Side-chain requirements of a nanobody directed at an XRE family transcriptional regulator

The target was an XRE family transcriptional regulator, represented by the sequence: MESAALTPFGKEIKKRLIDINHTQAWLIEQVASVTGLYFDRSYMCKIQTGQLATPKIVQAIREILDLPEQAQDTTQPVQ

The starting binder was a nanobody (VHH) of 124 residues: QVQLQESGGGLVQPGSSLRLSCAASGFDIDKRLMHWVRQAPGKGPEWVSSIMGADGTTNYATSVKGRFSISRDNPSKTLYLQMNSLRPEDSAVYYCARNGPGGLPIALDNPAYRGQGTQVTVSS

Predicted starting complex, target first:
């Protein structure tokens, strides 16, 4: 399960973190601070692989990373 | 073109209140994560508060929670920070910022994503 393929959203998160020179741990802290919700590495993995697509968390990640809105749902595996 | 302009700072005594304003242009503040960040002389930037664009969820640094309140007026594209029970350690330049490619608080490095700042000095 943890080795499941990244969704397009999951790949975009990893690419953006490299571009801005920040770690996944940093993003986890930002999401928790911005939303006030419990958020950890396991939850992040589930978001990145499409096992979860919690709207508030996904939106917070998009706003934190300044990711563009997409016409289609990138949180799901590509068919 | 994105522009942000802070105002409302000043010199006040401990225990006073101030309300900071940030006029935004070139984007919709209700679609972006917005922040207040402060920087005291000789120190790095300190995140103060944020408001999510999507649902308006607010959060605060522990040092200001219960004393400061972030809000916005979407029609006028204005972000606010109400600061109550001010302390000398709140003295800083306060910046209104949006997230850019550098993230928080790194967005202060790019003037396109922050204003010029407004000075708050709390002194007896």
């Amino acid at each position: 399960m943890e080795s499941a393929a990244l969704t397009p959203f999951g790949k975009e998160i990893k690419k953006r973190l490299i571009d801005i020179n920040h770690t996944q741990a940093w993003l986890i802290e930002q999401v928790a601070s911005v939303t006030g919700l419990y958020f950890d590495r396991s939850y992040m993995c589930k978001i990145q692989t499409g096992q979860l697509a919690t709207p508030k968390i996904v939106q917070a990640i998009r706003e934190i990373l300044d990711l563009p809105e997409q016409a289609q749902d990138t949180t799901q595996p590509v068919q | 073109q994105v522009q942000l302009q802070e105002s409302g700072g000043g010199l006040v005594q401990p225990g006073s209140s101030l309300r900071l304003s940030c006029a935004a242009s070139g984007f919709d503040i209700d679609k972006r994560l917005m922040h207040w960040v402060r920087q005291a002389p000789g120190k790095g930037p300190e995140w103060v508060s944020s408001i999510m664009g999507a649902d308006g969820t607010t959060n605060y640094a522990t040092s200001v929670k219960g004393r400061f309140s972030i809000s916005r007026d979407n029609p006028s594209k204005t972000l606010y920070l109400q600061m109550n029970s001010l302390r000398p350690e709140d003295s800083a330049v306060y910046y209104c910022a949006r997230n850019g490619p550098g993230g928080l608080p790194i967005a202060l490095d790019n003037p396109a994503y922050r204003g010029q700042g407004t000075q708050v000095t709390v002194s007896s």

Residues were numbered sequentially along each chain, not by an antibody scheme. All structures and binding effects were computed rather than measured.

The site was largely helical. In the starting model, binder L33 in CDR1 lay against target V34, E63 and I64, while binder R32 formed a salt bridge with target D66. In CDR2, M52 covered target V34, Q59 and A60, and the backbones of binder G53 and A54 hydrogen-bonded to target E63. Binder D55 and T57 engaged target K56, and binder N59 bonded to the backbone of target S33. From CDR3, N99 bonded to the backbone of target I64.

Each candidate was made from, and compared with, the best design so far, termed the reference. All substitutions were in the binder.

(1) The first candidate combined M52→L, G53→A and I106→M, which appeared in the model to enhance binding. In CDR2, L52 packed against target A60 and E63, where methionine had met V34, Q59 and A60. Binder A53 kept the backbone bond to target E63, and position 106 in CDR3 made no lasting contact in either form. Framework W47 gained contact with target S33, while binder L33 lost a backbone bond to target E63. Leucine and alanine, being less flexible than the residues they replaced, may have steadied CDR2, although no substitution was tested alone. This candidate became the reference.

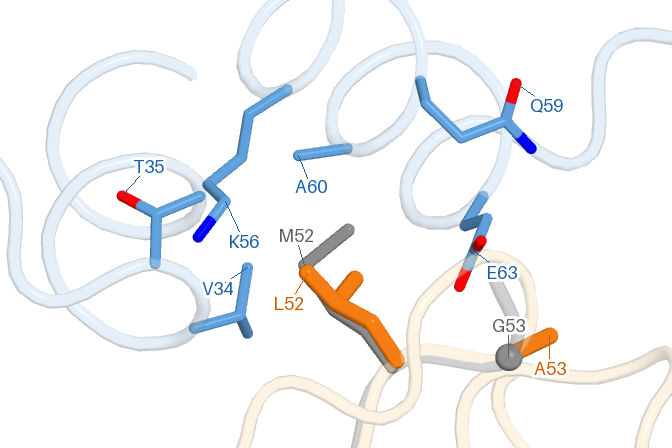
M52→L and G53→A near target V34, Q59, A60 and E63, with old side chains in gray, new ones in orange and target residues in blue. The close-ups each come from a single predicted structure, whose polar contacts are dashed; the description keeps to bonds found in a majority of the models.

(2) Next to the reference, the variant with A53→V, N99→G and G102→L was predicted to bind worse. Glycine lacked the amide through which binder N99 had bonded to the backbone of target E63 and I64, and binder V53 exchanged the bond to target E63 for packing against Q59. In CDR3, position 102 left target H22 for Q30 and V34. The nanobody shifted, and its R32 paired with target E63 instead of D66. The added packing apparently did not make up for the lost polar anchors.

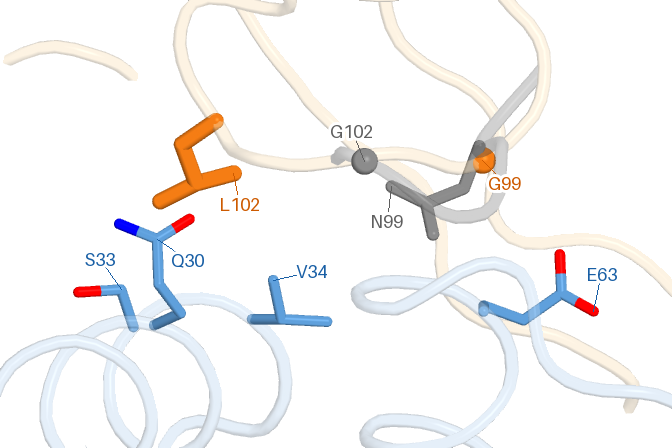
G102→L and N99→G near target Q30, V34 and E63, with the old binder superimposed on the new pose.

(3) With L33→F, A53→N and L104→M, the binder was expected to grip the target far worse. In the reference, L33 had rested on target V34, E63 and I64, A53 had bonded to target E63, and L104 in CDR3 had only grazed target W26 and Q30. The candidate could not be placed reliably, so its contacts were unknown. Crowding by the larger side chains near target E63 was one possible cause.

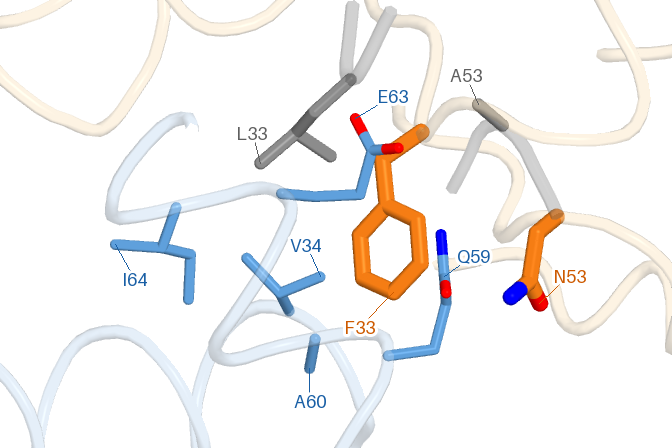
L33→F and A53→N beside target V34, Q59, E63 and I64.

(4) The modelled interface after A54→L, G102→S and G103→A was plausibly about as stable as before. Binder L54 retained the contacts with target Q59 and E63 and also reached K56. Binder S102 lost the backbone bond to target H22, and binder A103 lost a faint contact with target W26, but binder L104 settled against both. Gains and losses may have cancelled, and the reference was retained.

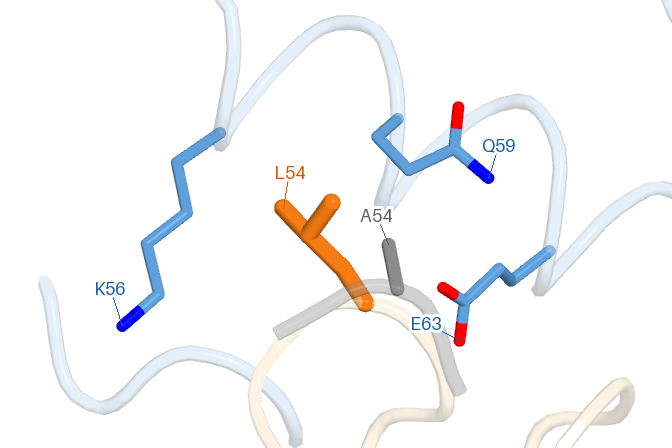
A54→L with target K56, Q59 and E63.

(5) Against the reference, L33→Y, D55→W and N99→Y were predicted to leave a far poorer binder. No dependable arrangement emerged. Large aromatic groups had replaced the leucine lying on target V34 and I64, the carboxylate paired with target K56, and the amide bonded to the target backbone. Either their bulk or the lost polar chemistry could have been responsible.

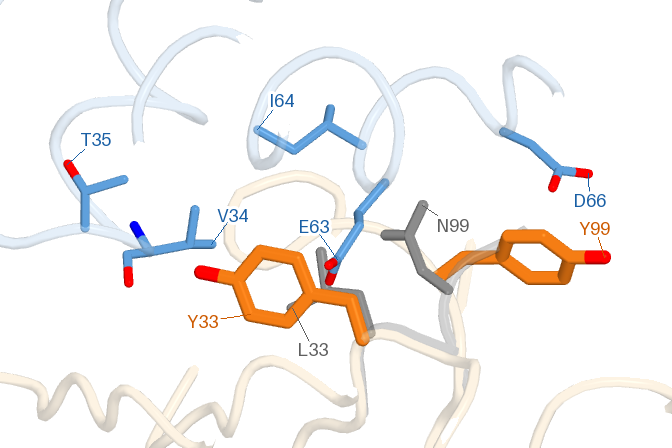
L33→Y and N99→Y near target V34, E63, I64 and D66, with the variant superimposed on the earlier pose.

(6) Modelled together, L52→F, G102→L and G103→F appeared to impair binding. Binder F52 added target V34 and T35 to the leucine's contacts with target A60 and E63. Binder L102 lost the bond to target H22 and found no stable partner, while binder F103 merely brushed target W26, as glycine had. The contacts gave no clear explanation, but broader packing was evidently not sufficient for an improvement.

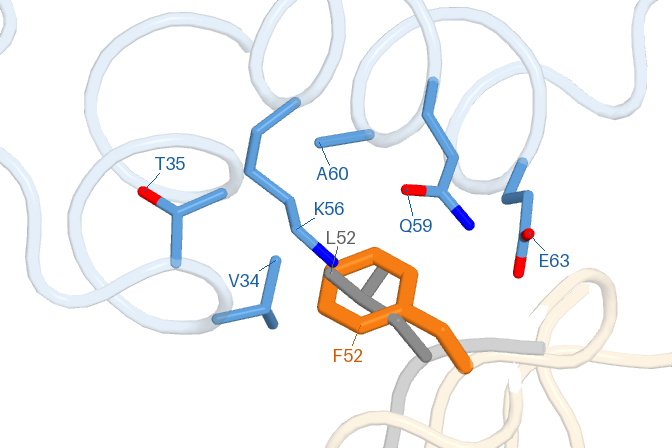
L52→F among target V34, T35, A60 and E63.

(7) Relative to the reference, the S50→N, G103→P and L104→Q variant was computed to bind far worse. Binder S50 in CDR2 had packed against target V34, and both CDR3 residues had lightly touched target W26. The new binding geometry was uncertain. A larger polar group may have suited the target valine poorly, or proline may have distorted CDR3.

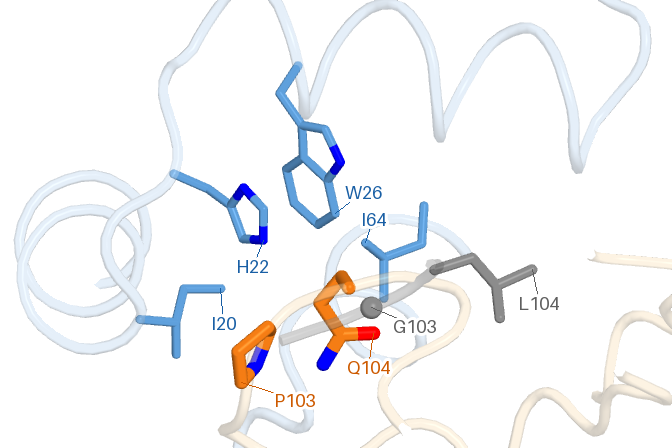
L104→Q and G103→P near target I20, H22 and W26.

(8) With L33→I, A53→I and L104→I, the predicted grip on the target was far weaker, and no contacts could be assigned with confidence. Binder L33 and A53 had both adjoined target E63, whereas binder L104 had been peripheral. Isoleucine branches next to the backbone, which may have been awkward at the two closely engaged positions.

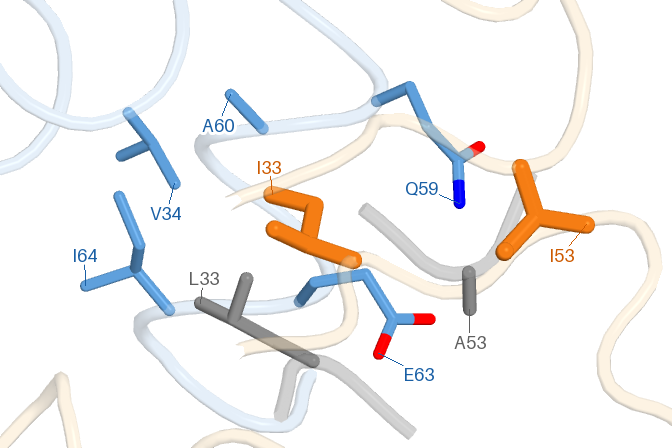
L33→I and A53→I beside target V34, A60, E63 and I64.

(9) After R32→K, L33→I and G103→L, the computed interface was plausibly far less stable, and its structure remained unresolved. Lysine preserved the charge that had paired with target D66. Suspicion therefore fell more on the altered shape against target V34 and I64, or on the loss of a flexible glycine near target W26.

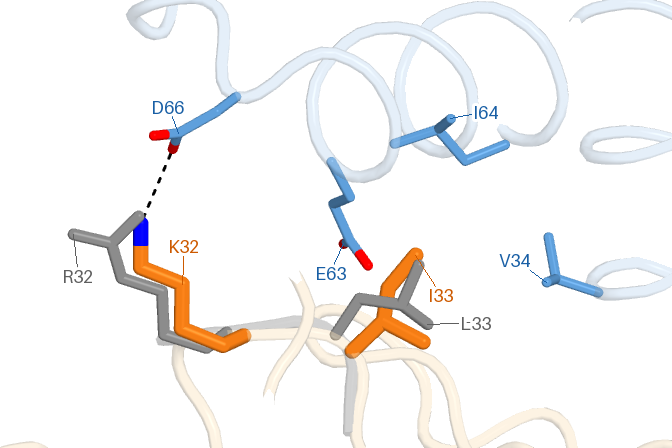
L33→I and R32→K with target V34, E63, I64 and D66.

(10) L33→I, L52→F and N99→S were predicted to make the nanobody a far poorer binder than the reference. The model gave no trustworthy placement. Both leucines flanking target E63 had been reshaped, and serine may have been too short to reproduce the asparagine's bonds to the backbone of target E63 and I64.

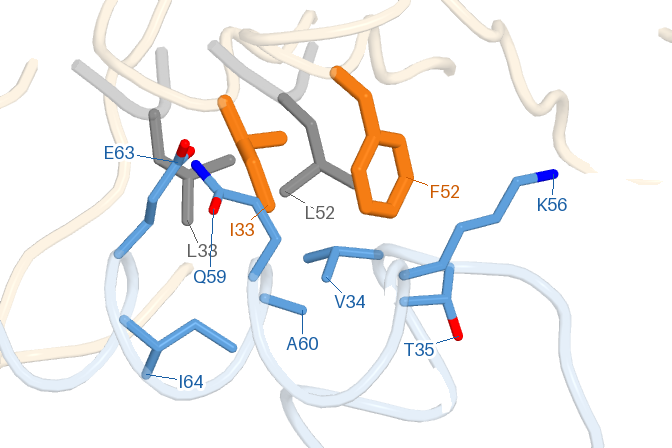
L52→F and L33→I near target V34, A60, E63 and I64.

(11) The next model carried L33→I, T57→D and G102→S, which appeared to impair binding severely. Binder T57 had bonded to target K56, and binder G102 to target H22, but the new contacts could not be established. Although aspartate can pair with lysine, here it also placed a negative charge close to binder D55. Since G102→S had been tolerated in candidate 4, the other two substitutions were likelier causes.

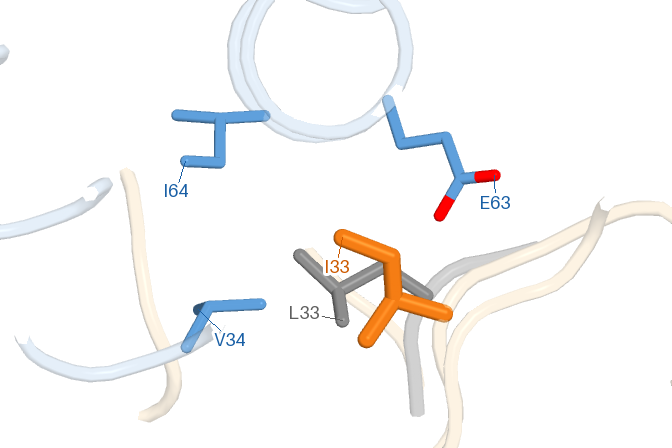
L33→I beside target V34, E63 and I64.

(12) Compared with the reference, the L33→I, L52→F and A53→V variant was expected to bind worse. The nanobody moved on the site: its I33 met target Q59, A60 and E63, leaving V34 and I64, while its F52 covered target V34, T35, K56 and Q59. Binder I33 gained a backbone bond to target E63, but binder positions 53 and 54 lost theirs, and the salt bridge to target D66 disappeared. A shift had also accompanied valine in candidate 2, suggesting that binder position 53 had little room for a branched side chain.

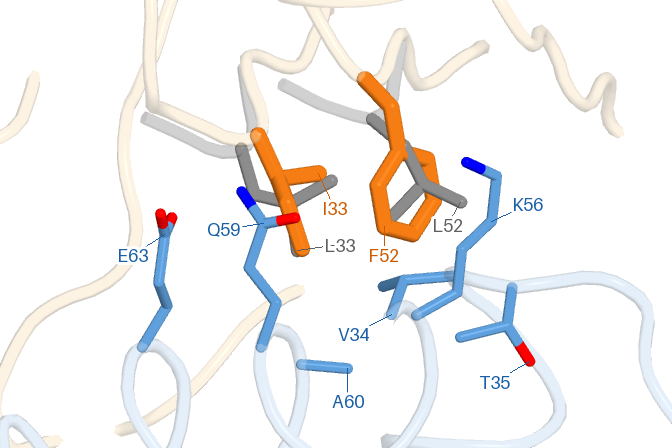
L33→I and L52→F near target V34, K56, Q59 and E63, with the old binder superimposed on the new pose.

(13) With L33→I, L52→M and A53→P, the binder was predicted to hold the target far less well, and its orientation was uncertain. Methionine restored the starting residue beside target A60. Proline lacks a backbone amide hydrogen and probably could not have maintained the alanine's bond to target E63, although its effect was inseparable from those of the other substitutions.

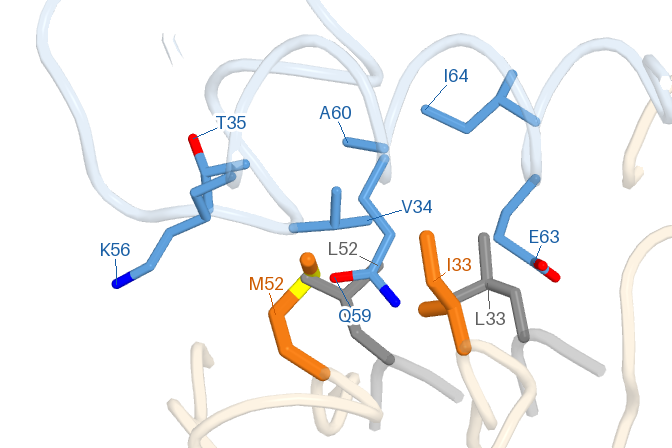
L33→I and L52→M among target V34, A60, E63 and I64.

(14) The interface after R32→Y, N59→V and N99→F was modelled as far less stable. No reliable complex was obtained. The original side chains had supplied the salt bridge to target D66 and hydrogen bonds to the backbone of target S33, E63 and I64. Tyrosine carries no positive charge, and valine and phenylalanine side chains cannot donate such bonds, so the loss of polar anchoring was a reasonable explanation.

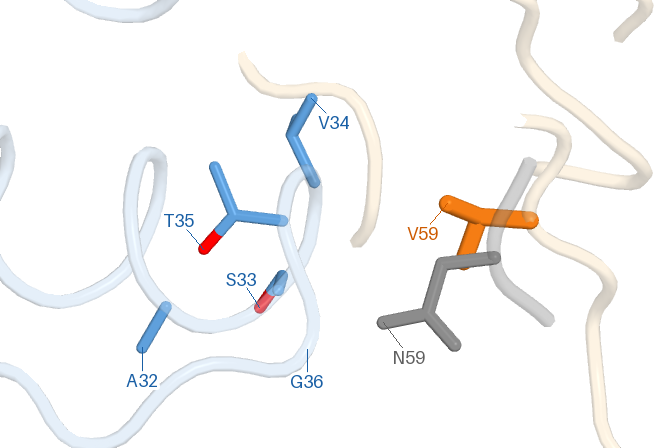
N59→V alongside target S33, V34, T35 and G36.

(15) Against the reference, L33→F, G102→K and G103→Y were predicted to yield a far poorer binder, for which contacts could not be defined. As in candidate 3, a ring replaced the leucine on target V34 and I64. Removing both glycines may also have restricted the CDR3 conformation that had reached target H22 and W26.

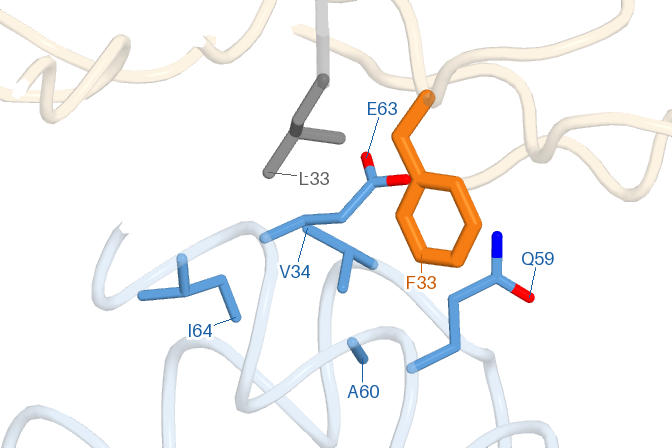
L33→F near target V34, A60, E63 and I64.

(16) When R32→K, L104→I and D109→E were modelled, they appeared to enhance binding greatly. Binder K32 maintained the salt bridge to target D66. Where leucine had only skimmed target W26 and Q30, binder I104 formed a backbone hydrogen bond to target Q30. Binder P101 gained packing against target I20 and a backbone bond to target H22, while position 109 in CDR3 remained without a persistent contact. CDR3 may thus have become better seated, though no single substitution could be credited. L104→I and R32→K had also appeared in candidates 8 and 9, respectively, which suggested that their companions caused those losses. This candidate became the reference.

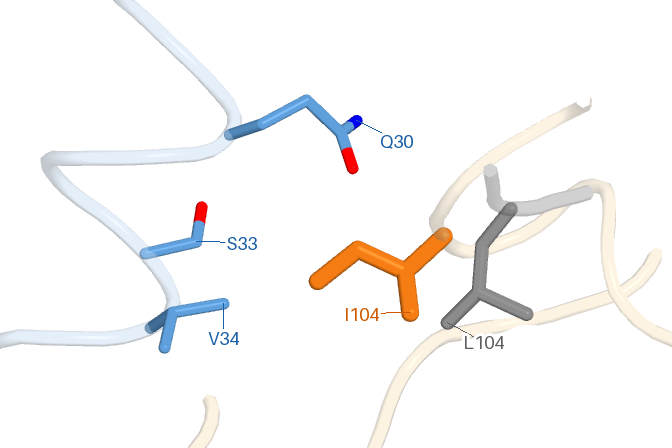
L104→I with target Q30, S33 and V34.

Candidate 16 was the best design overall, carrying R32→K, M52→L, G53→A, L104→I, I106→M and D109→E. Its predicted binding was far better than that of the starting nanobody, and its interface was modelled with moderate confidence.

Its sequence was: QVQLQESGGGLVQPGSSLRLSCAASGFDIDKKLMHWVRQAPGKGPEWVSSILAADGTTNYATSVKGRFSISRDNPSKTLYLQMNSLRPEDSAVYYCARNGPGGIPMALENPAYRGQGTQVTVSS

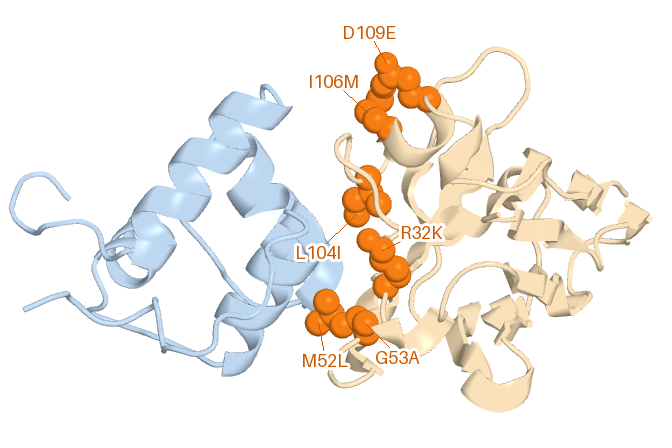
The whole final complex, with the target in pale blue, the binder in pale orange and side chains that differ from the start as orange spheres.

Taken together, the predictions favored leucines at binder positions 33 and 52 over target V34, A60, E63 and I64, and a small residue at binder 53, whose backbone joined that of 54 in bonding to target E63. Around this core they favored a positive charge at binder 32 facing target D66, a hydrogen-bonding group at binder 57 facing target K56, and asparagines at binder 59 and 99 to engage the target backbone. CDR3 fared best with P101 against target I20 and H22 and with its I104 bonded to target Q30.

The predictions disfavored every candidate with isoleucine or an aromatic residue at binder 33, phenylalanine at 52, anything larger than alanine at 53, or a replacement for N99. Because substitutions always came in groups, these were recurring associations rather than isolated effects. They pointed towards preserving a compact aliphatic core and its polar anchors, and away from adding hydrophobic bulk at their expense.